# Mutations in a nanobody against a Flavobacteriaceae lipocalin family protein

The target is a lipocalin family protein from Flavobacteriaceae: MKQIIIVLSAFILLSCNQNHKKEDLLGTWDIVSSIDIETGEVEEFPESDEELLAEFKSDSLYLIENSNPTNVFSWRINRDTLFLNEADTVYIKELTADKLVVEYDFIGMIRLELKKRKQ

The starting nanobody, numbered sequentially along its chain: QLQLVESGGGLVQAGGSLRLSCTASGRTNVMGWFRQGPGKEREFVASINGSGSSTYYADSVKGRFTISRDNAKNTLYLQMNSLKSEDTAVYYCAKARHVFGLLSPTDPSNYDVWGKGTRVTVSS

Backbone model:
């Protein structure tokens, strides 16, 4: 475990041992940015322009664009890995009360940053 | 306002080959090819990431079609070999809406800029 991770994660040491809980994901998250890791291409999504959301419900994950669901998945979590439709893997790189960073392979590796939406 | 222009369609005998091109007026991210045959709905053919390093194909075209890109020319290609009559369609190039929206590259609703299409006719 890196020294910086331990210091920055003092309040979430239990999550740093890769024991992420399902309830920590539940709710609505704004998608803030995406990065194509191979090219370094970045897209940023200011909250004032378009609504790009990930909504974790107990049995379904919805990707939403401007109030329209674009994708629906079943989901479960095992340690640092989120499984969609029991097949696609999404790696949780950071999860705090208000920040989620994931990486997944879709025609190359993508990193998403999400911010918890206040309800 | 990005524009996409396809070219290279035409009449070809079954078993033959064609190469389609799609020239973009500016820089693009993930790109795809779709097609619409007579009396059919628009269907996914192939997609490629921004660098061209990763690709994805519909099962019906795997091994026969190759998607590629030349970013210096802002041009996307579809090399179509071993053509069959069922490949007869109008072929469209498209730009993905967002990099993240690629969890379903086969869904045309994840693409927000479309070309006018180029017609491919495969005769038997």
């Amino acid at each position: 475990m890196k020294q910086i991770i331990i210091v920055l994660s003092a309040f979430i040491l239990l999550s740093c041992n890769q024991n992420h809980k399902k309830e920590d994901l539940l709710g609505t998250w704004d998608i803030v940015s995406s990065i194509d890791i191979e090219t370094g291409e970045v897209e940023e999504f200011p909250e004032s322009d378009e609504e790009l959301l990930a909504e974790f419900k107990s049995d379904s994950l919805y990707l939403i664009e401007n109030s329209n669901p674009t994708n629906v998945f079943s989901w479960r979590i095992n340690r640092d890995t989120l499984f969609l439709n029991e097949a696609d893997t999404v790696y949780i790189k950071e999860l705090t009360a208000d920040k989620l960073v994931v990486e997944y392979d879709f025609i190359g590796m993508i990193r998403l940053e999400l911010k918890k939406r206040k309800q | 306002q990005l524009q996409l222009v396809e070219s290279g369609g035409g009449l070809v005998q079954a078993g033959g080959s064609l190469r389609l091109s799609c020239t973009a007026s500016g820089r693009t991210n993930v790109m795809g090819w779709f097609r619409q045959g007579p009396g059919k709905e628009r269907e996914f053919v192939a997609s490629i990431n921004g660098s061209g390093s990763s690709t994805y194909y519909a099962d019906s075209v795997k091994g026969r079609f190759t998607i590629s890109r030349d970013n210096a020319k802002n041009t996307l290609y579809l090399q179509m070999n071993s053509l069959k009559s069922e490949d007869t369609a109008v072929y469209y190039c498209a730009k993905a809406r967002h990099v993240f929206g690629l969890l379903s590259p086969t869904d045309p609703s994840n693409y927000d800029v479309w070309g006018k299409g180029t017609r491919v006719t495969v005769s038997s």

All structures and effects here come from comparing computed models of the interface, and none is measured.

1. Carrying Asn29 to Asp, His98 to Phe and Phe100 to Asn, the complex is predicted to be less stable than the running best, here the starting design. Originally, binder His98 lies against target Phe45 and Leu52, while binder Phe100 meets target Ile31, Leu63 and Leu112. The mutant cannot be placed reliably. Asp29 may be repelled by target Glu41 and Glu43, but the three effects cannot be separated.

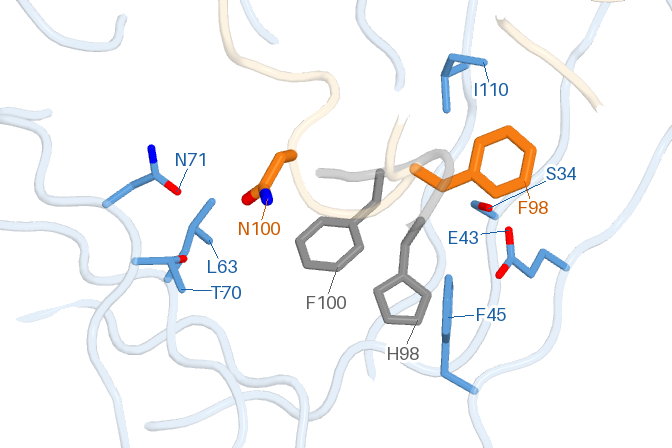
His98 to Phe and Phe100 to Asn near target Phe45 and Leu63, with old side chains gray, new ones orange and target residues blue. Throughout, dashed lines are the polar contacts of just the one model drawn; the text counts only contacts that most of the models share.

2. Binding after Asn49 to Leu and His98 to Tyr is predicted to be weaker. Both replace residues that touch the target, Asn49 at target Ile107 and His98 at target Phe45 and Leu52. No convincing binding mode emerges, so either could be responsible.

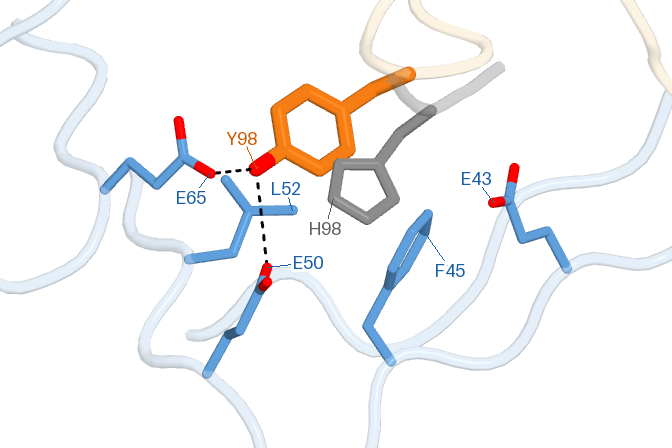
His98 to Tyr, with target Phe45, Glu50 and Leu52.

3. Introduced into the binder, Asn29 to Arg leaves the predicted affinity about the same. Asn29 only grazes target Glu41 and Glu43, whereas the longer arginine hydrogen-bonds to target Ser34 and forms a salt bridge with Glu43. The charge suits this acidic patch, but desolvating and ordering the side chain may offset the gain. The mutation is set aside.

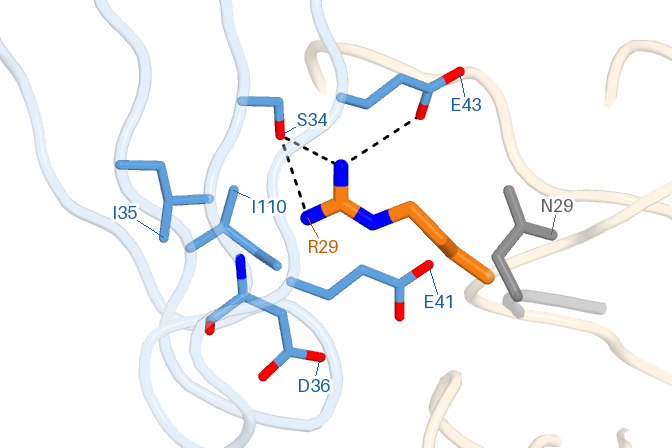
Asn29 to Arg, with target Ser34, Glu41 and Glu43.

4. With Arg27 to Tyr, Asn29 to Arg and Leu103 to Glu, the modelled complex appears about as stable as the running best. Tyr27 settles against target Glu41, and Arg29 again reaches target Ser34 and Glu43. Glu103 gives up the leucine's packing against target Phe73 and merely skims the surface. Gains and losses may cancel, and the starting design stays.

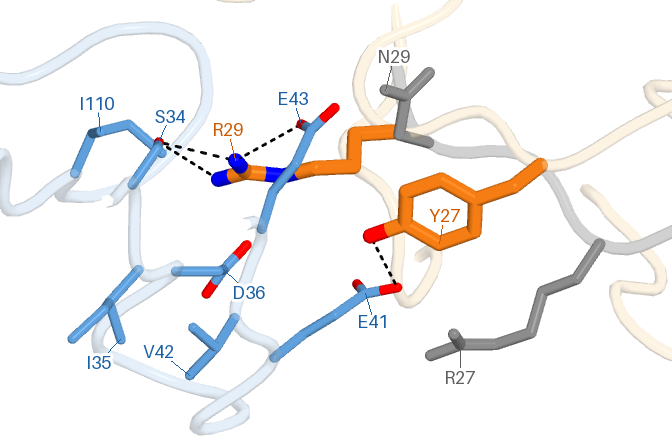
Asn29 to Arg and Arg27 to Tyr, with target Ser34, Glu41 and Glu43.

5. Binding after Asn49 to Val is computed to be weaker. Asn49 rests on target Ile107, which might seem to welcome a hydrophobic partner, yet the mutant has no dependable fit. As this is the only mutation, it suggests that the shape or polarity of the asparagine matters.

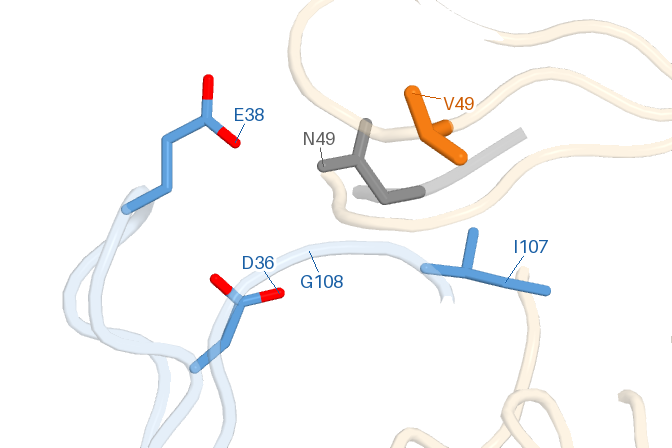
Asn49 to Val, with target Asp36, Glu38 and Ile107.

6. Together, Arg27 to Tyr and Ser54 to Arg give a predicted affinity that is roughly conserved. Tyr27 leans on target Glu43, where Arg27 only brushed target Glu41. Arg54 keeps the serine's contact with target Ile107, extends to Gly108 and forms a salt bridge with target Glu38. These contacts look favorable and do not explain the lack of gain. Neither mutation is kept.

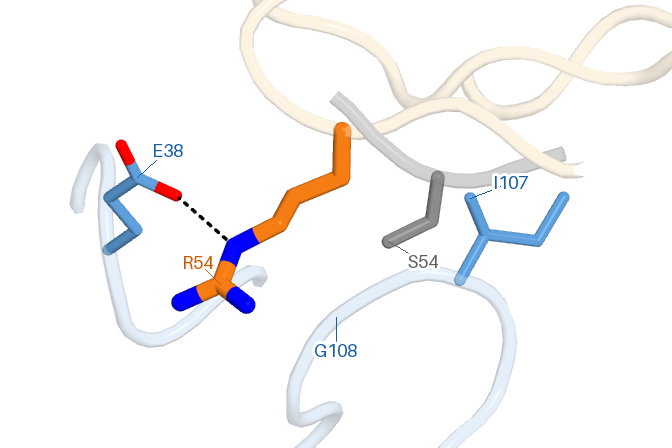
Ser54 to Arg, with target Glu38, Ile107 and Gly108.

7. Carrying Gly50 to Asp, Arg97 to Lys and Val99 to Ile, the complex is predicted to be less stable, and its geometry is uncertain. In the running best, Gly50 lies near target Asp36, Arg97 pairs with target Glu65, and Val99 touches target Ile110. A carboxylate beside Asp36 is a plausible liability, although the two conservative mutations could also disturb the fit.

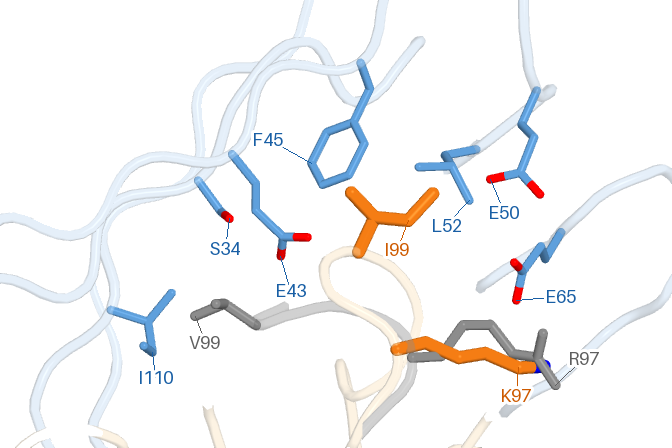
Val99 to Ile and Arg97 to Lys, laid onto the earlier design's pose, with target Glu65 and Ile110.

8. Binding after Asn29 to Arg, Ser54 to Arg and Leu102 to Thr is predicted to be far stronger, and this mutant becomes the running best. Arg29 hydrogen-bonds to the side chain and backbone of target Ser34 and pairs with Glu43, while Arg54 pairs with target Glu38. Thr102 makes only glancing contacts, where the leucine had no steady ones. The nanobody also shifts: Val99 gains target Leu112, Phe100 gains target Phe73 and Leu84, and Leu103 leaves Phe73. Since neither arginine brought a gain in earlier mutants, the benefit probably comes from combining them, from Thr102 permitting the shift, or both.

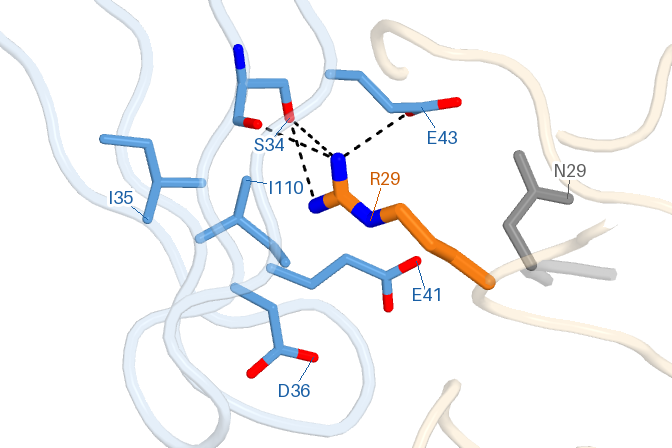
Asn29 to Arg, with target Ser34, Asp36, Glu41 and Glu43.

9. Introduced into this binder, Phe100 to Ala and Leu103 to Glu improve the predicted affinity, and both are kept. Ala100 gives up the ring's contacts with target Leu63, Phe73 and Leu84, but sits against target Tyr104 and Phe106, with a backbone hydrogen bond to Tyr104. Glu103 loses the leucine's contact with Tyr104 and hydrogen-bonds to the backbone of target Thr89, despite the like charge of neighboring Asp88. Binder Arg29 gains a salt bridge to target Glu41, while hydrogen bonds to target Glu38 and Asn71 are lost elsewhere. The smaller residue may let the loop seat better, but neither mutation can be credited alone.

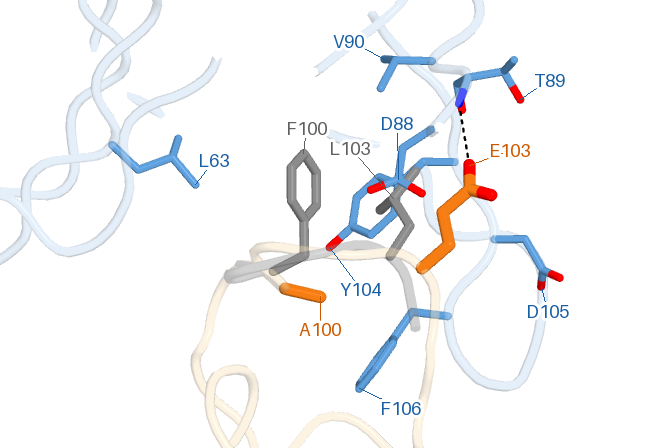
Phe100 to Ala and Leu103 to Glu, with target Asp88, Thr89, Tyr104 and Phe106.

10. With Arg54 to Ala, the modelled complex appears less stable than the running best. Alanine scarcely reaches target Ile107 and loses both the salt bridge to Glu38 and the contact with Gly108. Binder Arg29 also loses its pairing with target Glu41. The length and charge of Arg54 evidently contribute in this background, and it stays.

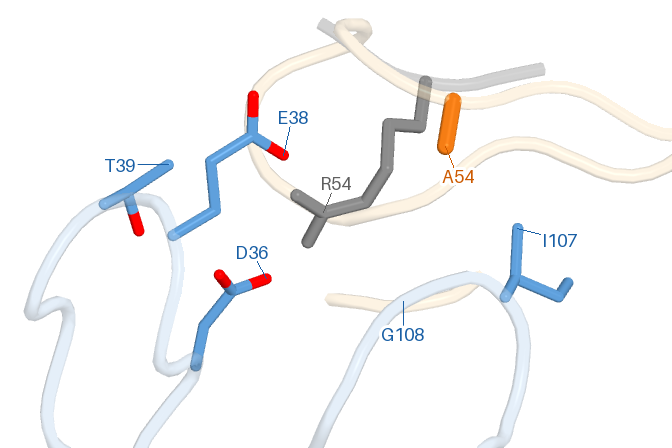
Arg54 to Ala, with target Glu38, Ile107 and Gly108.

11. Binding after Arg27 to Tyr and Thr102 to Leu is expected to be weaker. Both residues gain contacts where there was little before, Tyr27 with target Glu41 and Glu43, and Leu102 with target Phe73, Leu84 and Tyr104. However, binder Ala100 no longer packs against Tyr104, and binder Glu103 moves from target Asp88 toward Phe73. Tyr27 appeared in two neutral mutants, so suspicion falls on the leucine displacing its loop, though this is not isolated.

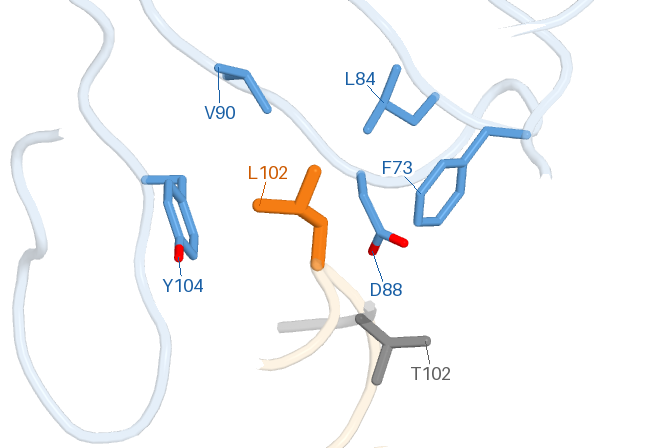
Thr102 to Leu, with target Phe73, Leu84 and Tyr104.

12. Introduced together, Arg54 to Ser, Thr102 to Leu and Pro105 to Leu severely compromise the predicted affinity, leaving no trustworthy placement. Serine cannot form the salt bridge to target Glu38, and position 102 regains its bulk. Replacing Pro105, which rests on target Ile107, may also loosen the binder's loop. The share of each is unknown.

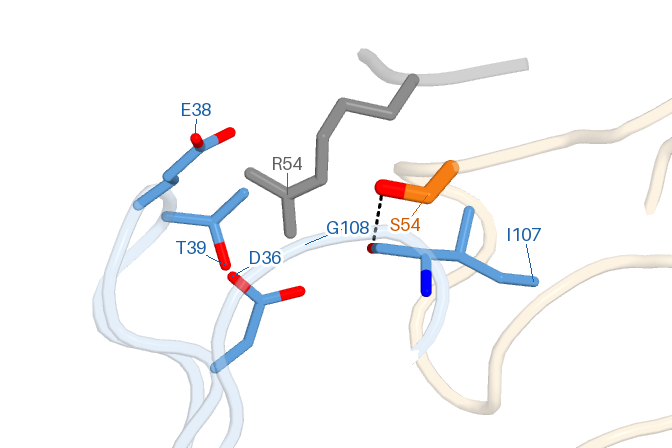
Arg54 to Ser, with target Glu38, Ile107 and Gly108.

13. Carrying Val30 to Ile and His98 to Arg, the complex is predicted to be about as stable as the running best. Ile30 keeps the contact with target Phe106 and adds Ile107. Arg98 stays on target Phe45, reaches Leu52, and trades the histidine's hydrogen bond to target Glu43 for salt bridges with Glu50 and Glu65. Arginine seems an acceptable alternative at this partly hydrophobic, partly acidic site, but neither mutation is carried forward.

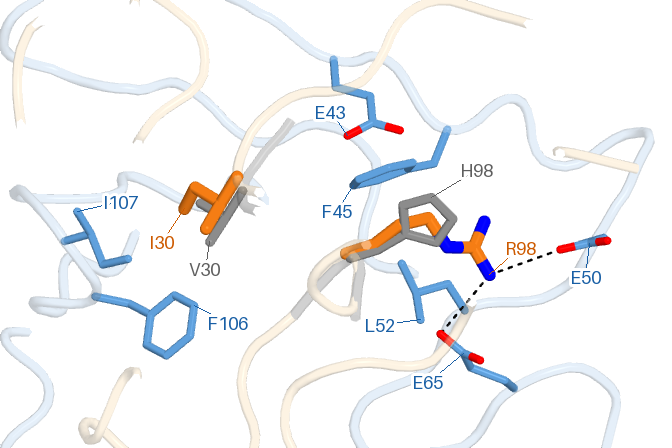
His98 to Arg and Val30 to Ile, with target Phe45, Glu50, Glu65 and Phe106.

14. Binding after His98 to Asn is predicted to be far weaker. Asparagine still touches target Phe45 but loses the hydrogen bond to Glu43, and binder Arg29 lets go of target Glu41. The shorter side chain probably cannot reach the surrounding glutamates as histidine and arginine do, so His98 stays.

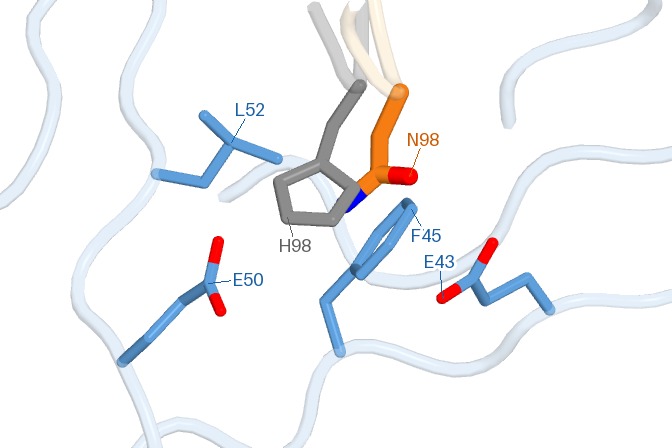
His98 to Asn, with target Glu43, Phe45 and Glu50.

15. Introduced into the binder, Gly101 to Asn improves the computed affinity and is kept. Glycine only skirts target Asn71, Phe73 and Asp88. Asn101 hydrogen-bonds to the backbone of target Thr70, lies against Asn71 and makes a backbone hydrogen bond with it. These polar contacts plausibly fasten the loop to that target strand.

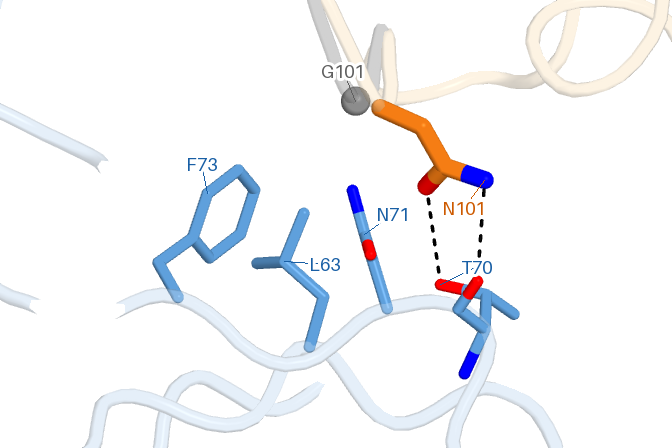
Gly101 to Asn, with target Thr70, Asn71 and Phe73.

The best design overall carries Asn29 to Arg, Ser54 to Arg, Phe100 to Ala, Gly101 to Asn, Leu102 to Thr and Leu103 to Glu, and is predicted to bind far better than the start: QLQLVESGGGLVQAGGSLRLSCTASGRTRVMGWFRQGPGKEREFVASINGSGSRTYYADSVKGRFTISRDNAKNTLYLQMNSLKSEDTAVYYCAKARHVANTESPTDPSNYDVWGKGTRVTVSS

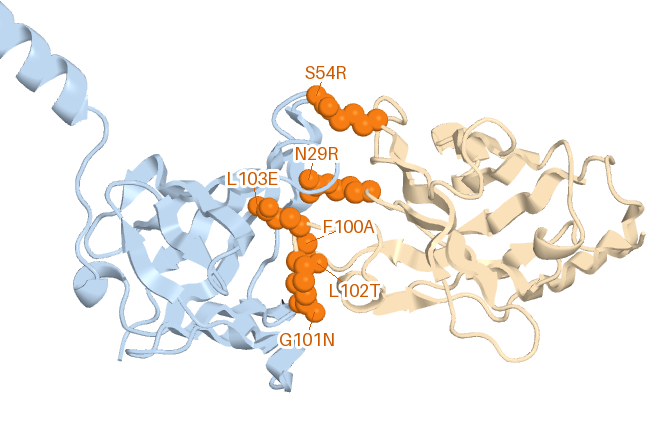
The final complex, with the target pale blue, the binder pale orange and side chains that differ from the start as orange spheres.

The predictions favor a binder that meets this target's glutamates with long, basic side chains: Arg29 at target Glu43 and Ser34, and Arg54 at target Glu38. Binder position 98 needs to lie on target Phe45 while reaching a nearby carboxylate, as histidine and arginine do. Hydrophobic contact comes from modest side chains, with Val99 on target Ile31, Leu63 and Leu112, Val30 and Ala100 on target Phe106, and Pro105 on target Ile107.

Across binder positions 100 to 103, the models prefer small or polar residues that allow backbone hydrogen bonds, although only Asn101 shows its benefit in isolation. They argue against shortening the side chains at binder positions 54 and 98, making Asn49 hydrophobic and, less certainly, restoring Leu102 or placing acids at 29 and 50. Added contacts alone do not ensure better predicted binding, so each is best judged by what happens to the rest of the interface.